Side-chain substitutions in a minibinder against phenylphosphate carboxylase subunit delta

The site on phenylphosphate carboxylase subunit delta from a Phycisphaerae bacterium posed a problem of mixed chemistry. Tryptophan rings and small nonpolar groups lay beside charged side chains and exposed backbone, so a binder had to cover hydrophobic surface while replacing the hydrogen bonds that nearby polar groups made with water.

Target sequence: MDHDTAARIRLLCLDVDGVMTDGRLQLDADGREAKSFHIHDGLGIKLWQATGRQVAVITGRSSKPVRDRCQELGITLLADGQEKKWPAWNNILAKAGVSAEASAMIGDDLPDLPLIQAAGVGIAVANAVPEVKDMADLVTTRAGGDGAIREAIQLILTQTGEWKSLVQSFTSDLAEVPQS

Starting design, a helical minibinder of 63 residues: SREEMISRLRDKIRHARRARNRFSWAVEEGDGGSEIAERLREFLEALAEAVEYAREVVRALRQ

Structure prediction before any mutation:
């Protein structure tokens, strides 16, 4: 990914299952869902937003853990319960006020393909299915639920030259570290 | 540099391919005619930029 491409990205679009999580479905005896989110991804998202960029979440499932995680991270652009991701994604772009070209999509499975192919940057997680990896611009070394989102954010912000100063803010006595 | 020019051309071609994909998916998903026309216009603009830059690269490689 070159500097001009990275600098253009203003919106990071995420799937939940297999991207924010490891893709396992955890149900308790009452049929309630549990989800495990990685804290490195949480801090990555906070740092991304600190640059004035946005995050969106687009998922076919609707669950309280996802809504709570989005609220915790300040993600207001959530499209859950989506049978088809294409219309939801176009609505998200309109709400965010950005072009498709200014977006990146991180995905793992076949429903993500239209978005992976259409976004300005398509990103597959290490655990993605072969079709998604083949169509993506890059593949993370970390898996979904295991820091893949943090890796993608760090890659983009390193290429824009912003990552170094974000890291340096943690070595300052005056800086307050964002919660992940 | 020669490497920078080739890299930039590859990025312009990739950009045009993604604009084409957006047009193709708009048609496949049954978007409205004005949306499809906008995606086609975006593709044509991206393609024109890639062609223009490719001509510059060809001139530079001949030196």
């Amino acid at each position: 990914m070159d500097h001009d491409t990275a600098a253009r990205i203003r919106l990071l679009c995420l799937d939940v299952d297999g991207v924010m999580t490891d893709g396992r479905l955890q149900l308790d005896a009452d049929g309630r869902e549990a989800k495990s989110f990685h804290i490195h991804d949480g801090l990555g998202i906070k740092l991304w937003q600190a640059t004035g960029r946005q995050v969106a979440v687009i998922t076919g499932r609707s669950s309280k853990p996802v809504r709570d995680r989005c609220q915790e991270l300040g993600i207001t652009l959530l499209a859950d319960g989506q049978e088809k991701k294409w219309p939801a994604w176009n609505n998200i772009l309109a709400k965010a006020g950005v072009s498709a070209e200014a977006s990146a999509m991180i995905g793992d499975d076949l429903p993500d393909l239209p978005l992976i192919q259409a976004a300005g940057v398509g990103i597959a997680v290490a655990n993605a299915v072969p079709e998604v990896k083949d169509m993506a611009d890059l593949v993370t070394t970390r898996a979904g639920g295991d820091g893949a989102i943090r890796e993608a954010i760090q890659l983009i912000l390193t290429q824009t030259g912003e990552w170094k100063s974000l890291v340096q803010s943690f070595t300052s006595d005056l800086a307050e570290v964002p919660q992940s | 540099s020669r490497e920078e020019m080739i890299s930039r051309l590859r990025d312009k071609i990739r950009h045009a391919r993604r604009a084409r994909n957006r047009f193709s998916w708009a048609v496949e998903e049954g978007d409205g005619g004005s949306e499809i026309a906008e995606r086609l216009r975006e593709f044509l603009e991206a393609l024109a930029e890639a062609v223009e830059y490719a001509r510059e690269v060809v001139r530079a490689l001949r030196q």

All structures and binding effects described here were computed and would need confirmation by experiment.

The starting design engaged the target mainly through its first helix. Each variant was compared with its parent, the best design at that point.

The W25R variant was predicted to bind more loosely than the starting design. In the first helix, binder W25 had rested against target W86 and P114 and hydrogen-bonded to Q117. The variant could not be placed reliably on the target. A flexible, charged arginine was probably a poor replacement for a broad ring on this nonpolar patch.

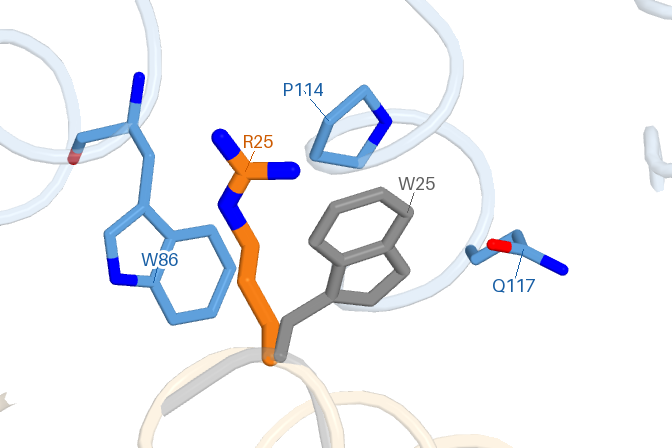
W25R laid onto the parent's pose near target W86, P114 and Q117, with the old side chain gray, the new one orange and target residues blue. Only one of the repeated predictions is pictured each time, with dashes for its possible hydrogen bonds; the text follows the consensus of the predictions, so the two can differ.

With D11R, H15A and R55L together, the modelled complex weakened. Binder D11 had sat near the like-charged target D2, H15 had packed against and hydrogen-bonded to target E101, and R55 in the second helix had no stable contact. No dependable binding mode emerged. Loss of the E101 contact may have outweighed any relief of repulsion, but the effects could not be separated.

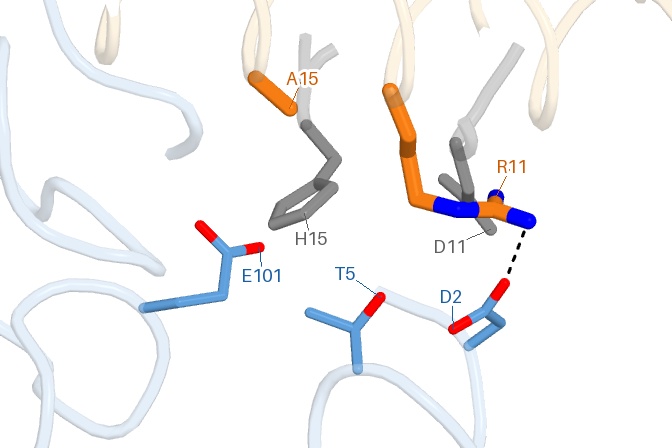
D11R and H15A, with target D2, T5 and E101.

Predicted binding by the R22F/W25V variant trailed that of the parent. Binder R22, in the first helix, had lain against target A100 and A118 and hydrogen-bonded to the A118 backbone. Phenylalanine could not supply that bond, and valine offered target W86 and P114 much less surface than tryptophan. Either loss could have mattered, and the variant's placement was uncertain.

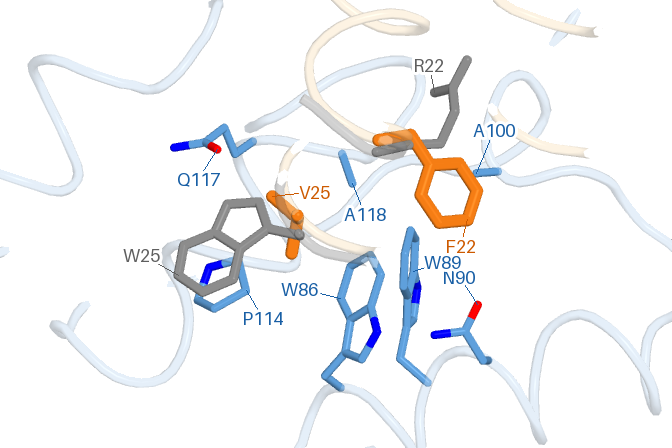
R22F and W25V, with target W86, A100, P114, Q117 and A118.

The variant carrying D11R, H15E and D31S was computed to be a looser binder than the parent, and it had no well-defined position on the target. Glutamate at binder position 15 would have faced the acidic target E101, while serine may have lost the hydrogen bond from binder loop residue D31 to target W86. No single substitution could be held responsible.

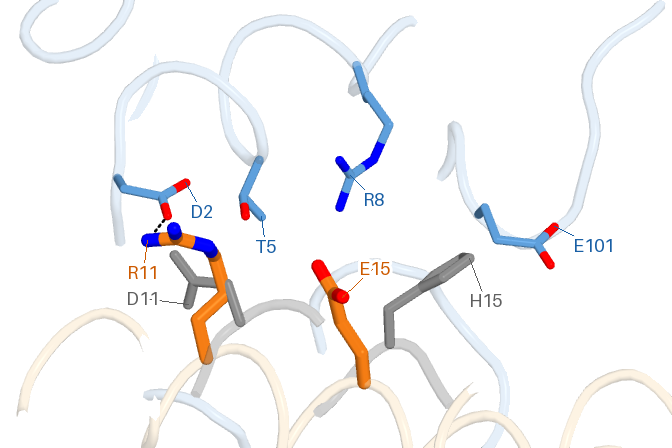
D11R and H15E, with target D2, T5, R8 and E101.

Owing to the combination of N21R, E29Q and E35P, the complex was expected to weaken. In the first helix, binder N21 had hydrogen-bonded to the target Q117 backbone, and E29 had formed a salt bridge with target K84 and leaned on W86. Binder E35 had no lasting contact. The new contacts could not be established, but the lost charge pair, the bulkier residue at position 21 and a proline in the second helix were all plausible costs.

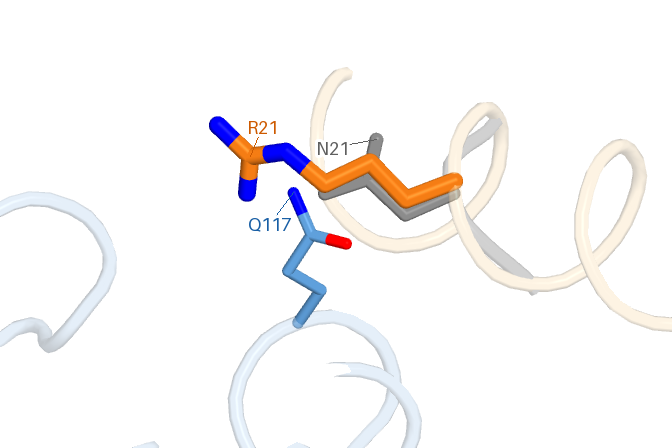
N21R laid onto the parent's pose, with target Q117.

Modelled binding by the E35L/R39Y variant surpassed that of the parent. These second-helix positions had contributed little, with binder R39 only grazing target N90. Now L35 packed against N90, while Y39 hydrogen-bonded to it and lay against target W86 and A100. Elsewhere, binder H15 gained a hydrogen bond to target R8 and binder R22 a salt bridge to target E101, whereas binder R17 and W25 lost their polar links to target D137 and Q117, respectively. The pair appeared to recruit the second helix into the interface, and both substitutions were carried forward.

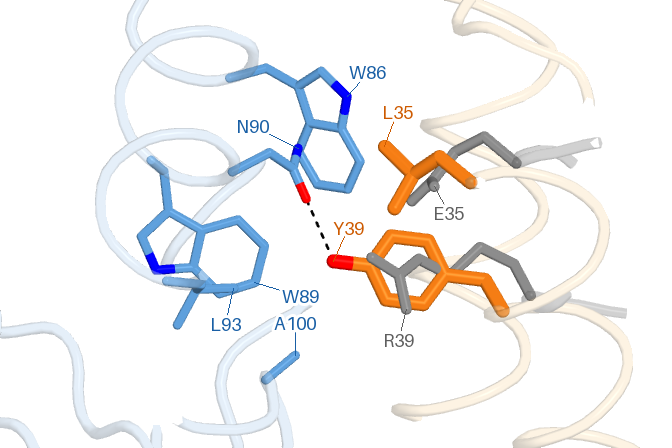
E35L and R39Y, with target W86, W89, N90, L93 and A100.

Y39V gave a binder predicted to be looser than this new parent. Valine kept none of the tyrosine's contacts, and binder L35 also came away from target N90, although binder W25 regained its bond to target Q117. This single substitution supported a role for the tyrosine itself, presumably because a short, branched side chain could neither reach the surface nor hydrogen-bond to it.

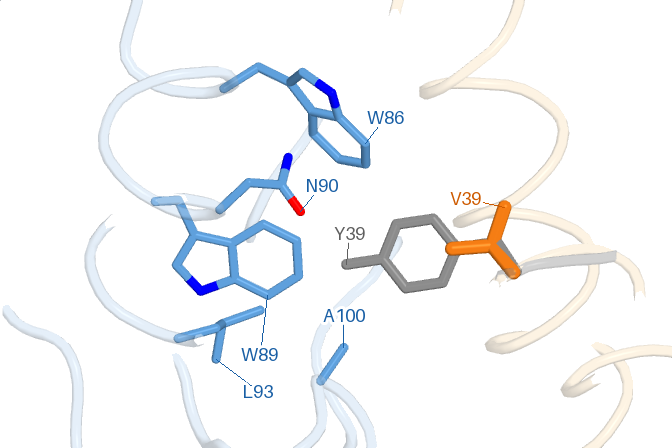
Y39V, with target W86, W89, N90, L93 and A100.

With H15E, L35E and Y39R, the computed complex weakened greatly, and no reliable binding mode was found. The latter two substitutions restored the starting residues, removing the leucine and tyrosine that had engaged target N90. In the parent, binder H15 had hydrogen-bonded to target T5, R8 and E101. Repulsion between the new glutamate and E101 may have compounded the loss of the second-helix contacts.

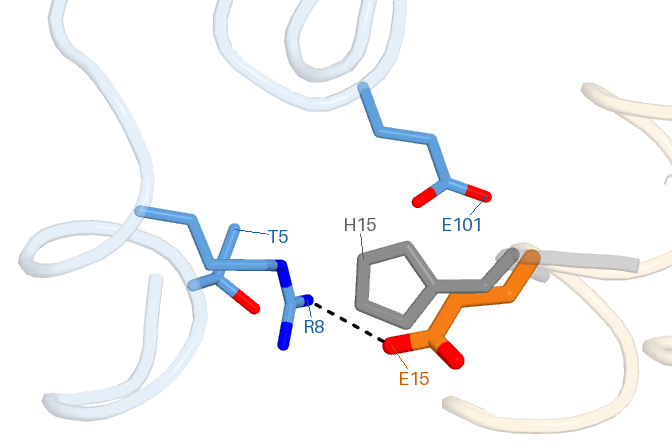
H15E, with target T5, R8 and E101.

Binding by the A26S variant was predicted to exceed that of the parent. Both alanine and serine at this first-helix position only brushed target W86. Nearby, binder W25 recovered its hydrogen bond to target Q117, and binder Y39 ceased to pack against target W86. These contacts did not clearly explain the gain. S26 was retained.

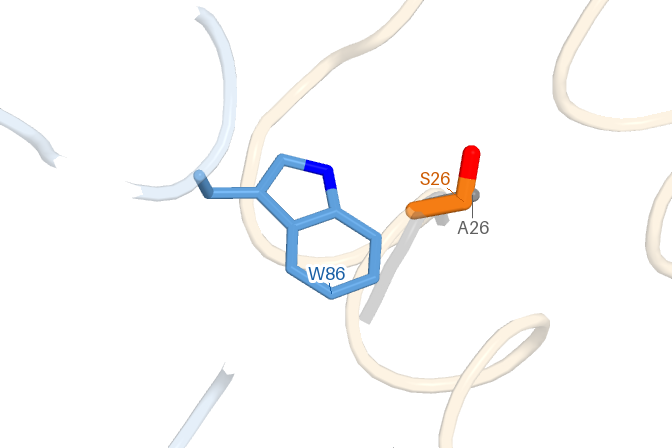
A26S, with target W86.

The H15R variant was expected to bind more tightly than its parent. Where histidine had touched and hydrogen-bonded to target E101, arginine formed a salt bridge with it and also packed against target R8. Pairing with the carboxylate apparently outweighed the closeness of the two positive side chains, a reading consistent with the poorer variants that carried alanine or glutamate here. R15 was carried forward.

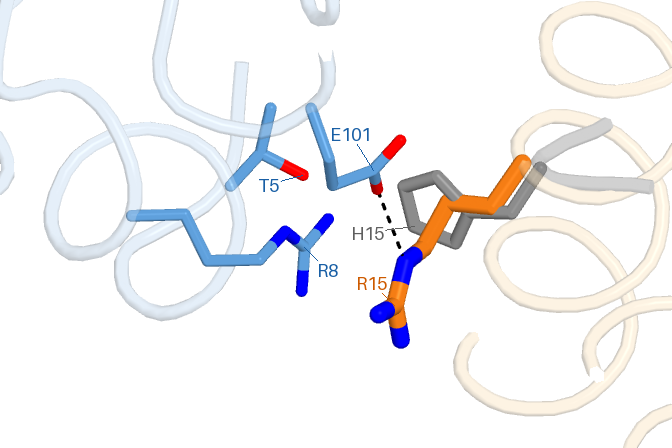
H15R, with target T5, R8 and E101.

Owing to N21D and S26E together, the modelled complex weakened. Binder D21 still packed against and hydrogen-bonded to target Q117, but the bond to its backbone was gone, possibly because aspartate lacks the amide donor of asparagine. Binder E26 gained packing and a hydrogen bond with target W86. Farther along the helix, binder R18 acquired contacts with target E101 and G120 and came near the like-charged R8. Binder R14 moved away from target R8 but lost its bonds to D137 and the G120 backbone. The added contacts seemed not to compensate for this rearranged polar network.

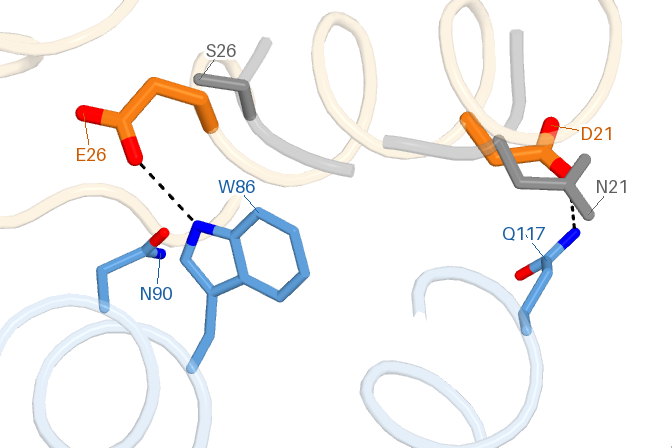
N21D and S26E, with target W86, N90 and Q117.

Computed binding by the R20K variant resembled that of the parent. Neither side chain at this first-helix position made a persistent contact with the target, and the charge was conserved. The parent was kept.

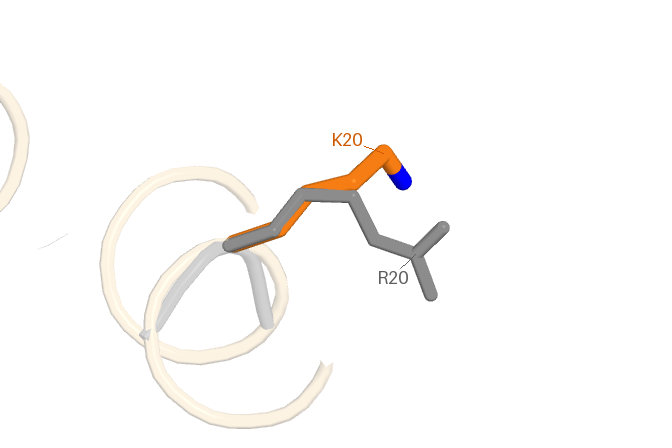
R20K, with no target residue close enough to be drawn.

The variant combining L35V, Y39F and V58A was predicted to be looser than the parent. The shorter V35 no longer reached target N90, and F39, lacking a hydroxyl, exchanged the hydrogen bond to N90 for packing against target W86. Binder position 58, in the second helix, had no stable contact before or after. Disengagement from N90 was a likely cause, although an effect of V58A on the binder's fold could not be excluded.

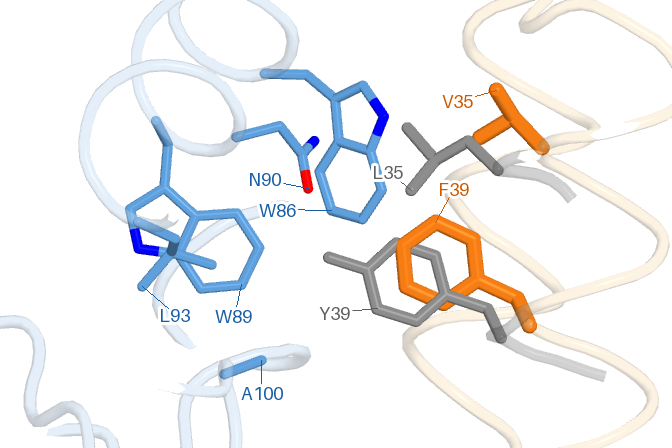
Y39F and L35V, with target W86, W89, N90, L93 and A100.

With R18K, R20K and E28K, all in the first helix, the complex was predicted to strengthen. Binder K18 kept the arginine's salt bridge to target D137 and its hydrogen bonds to the I116 and A119 backbone. It gave up the bond to target G120 and packed against A119 instead of Q117. Binder positions 20 and 28 made no sustained contact in either design. Since R20K alone had been neutral, the gain may have come from a better fit of the compact ammonium group at position 18 or from the charge reversal at position 28. All three substitutions were retained.

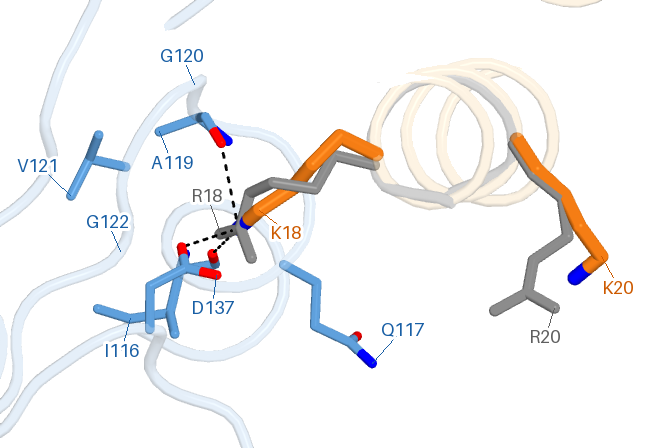
R18K and R20K, with target I116, Q117, A119, G120 and D137.

Predicted binding by the K18S variant fell far behind that of the parent. Serine kept a hydrogen bond to the target A119 backbone but lost the packing there, the bond to I116 and the salt bridge with D137. Because both lysine and arginine had bridged these groups, the position appeared to require length and positive charge. K18 was kept.

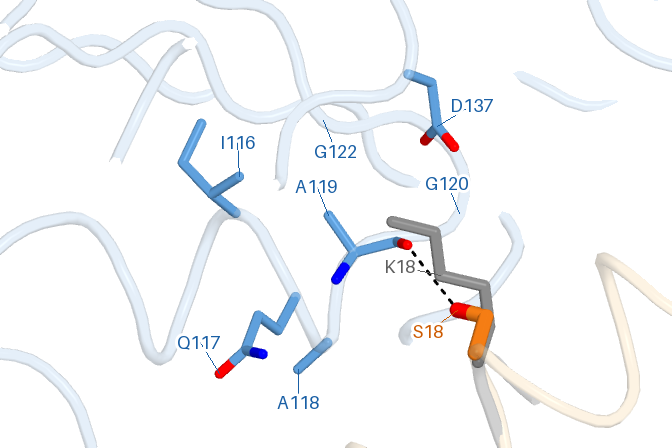
K18S, with target I116, Q117, A119, G120 and D137.

The best design overall carried H15R, R18K, R20K, A26S, E28K, E35L and R39Y. It was predicted to bind far better than the starting design, and its interface was modelled with confidence.

Final sequence: SREEMISRLRDKIRRARKAKNRFSWSVKEGDGGSLIAEYLREFLEALAEAVEYAREVVRALRQ

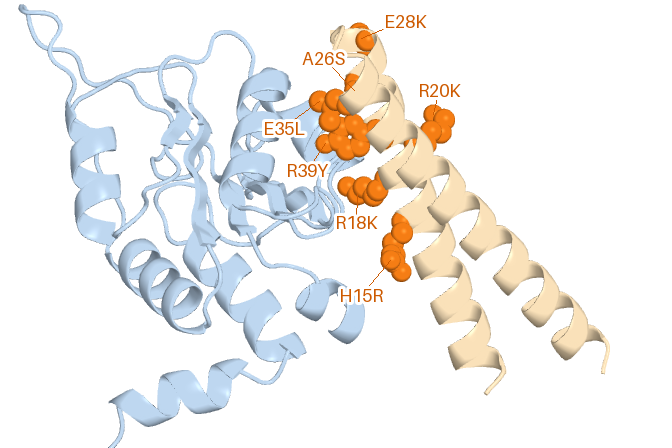
The whole final complex, with the target pale blue, the binder pale orange and side chains that differ from the start as orange spheres.

Taken together, the predictions favored long, positively charged side chains along the binder's first helix: lysine at position 18 to join target D137 with the I116 and A119 backbone, and arginine at position 15 to pair with target E101. Binder R14, N21 and R22 supplied further hydrogen bonds to the target backbone, although none was tested alone. At target W86 and P114, the models favored tryptophan at binder position 25 with a small serine beside it, while binder E29 and D31 held polar contacts with target K84 and W86. On the second helix, they favored a nonpolar leucine at position 35 and a hydrogen-bonding tyrosine at position 39, both directed at target N90. The clearest features to avoid were a short, neutral residue at position 18, arginine at 25 and valine at 39. On the less direct evidence of combined substitutions, the predictions also disfavored acidic residues at position 15, or at 21 and 26 together.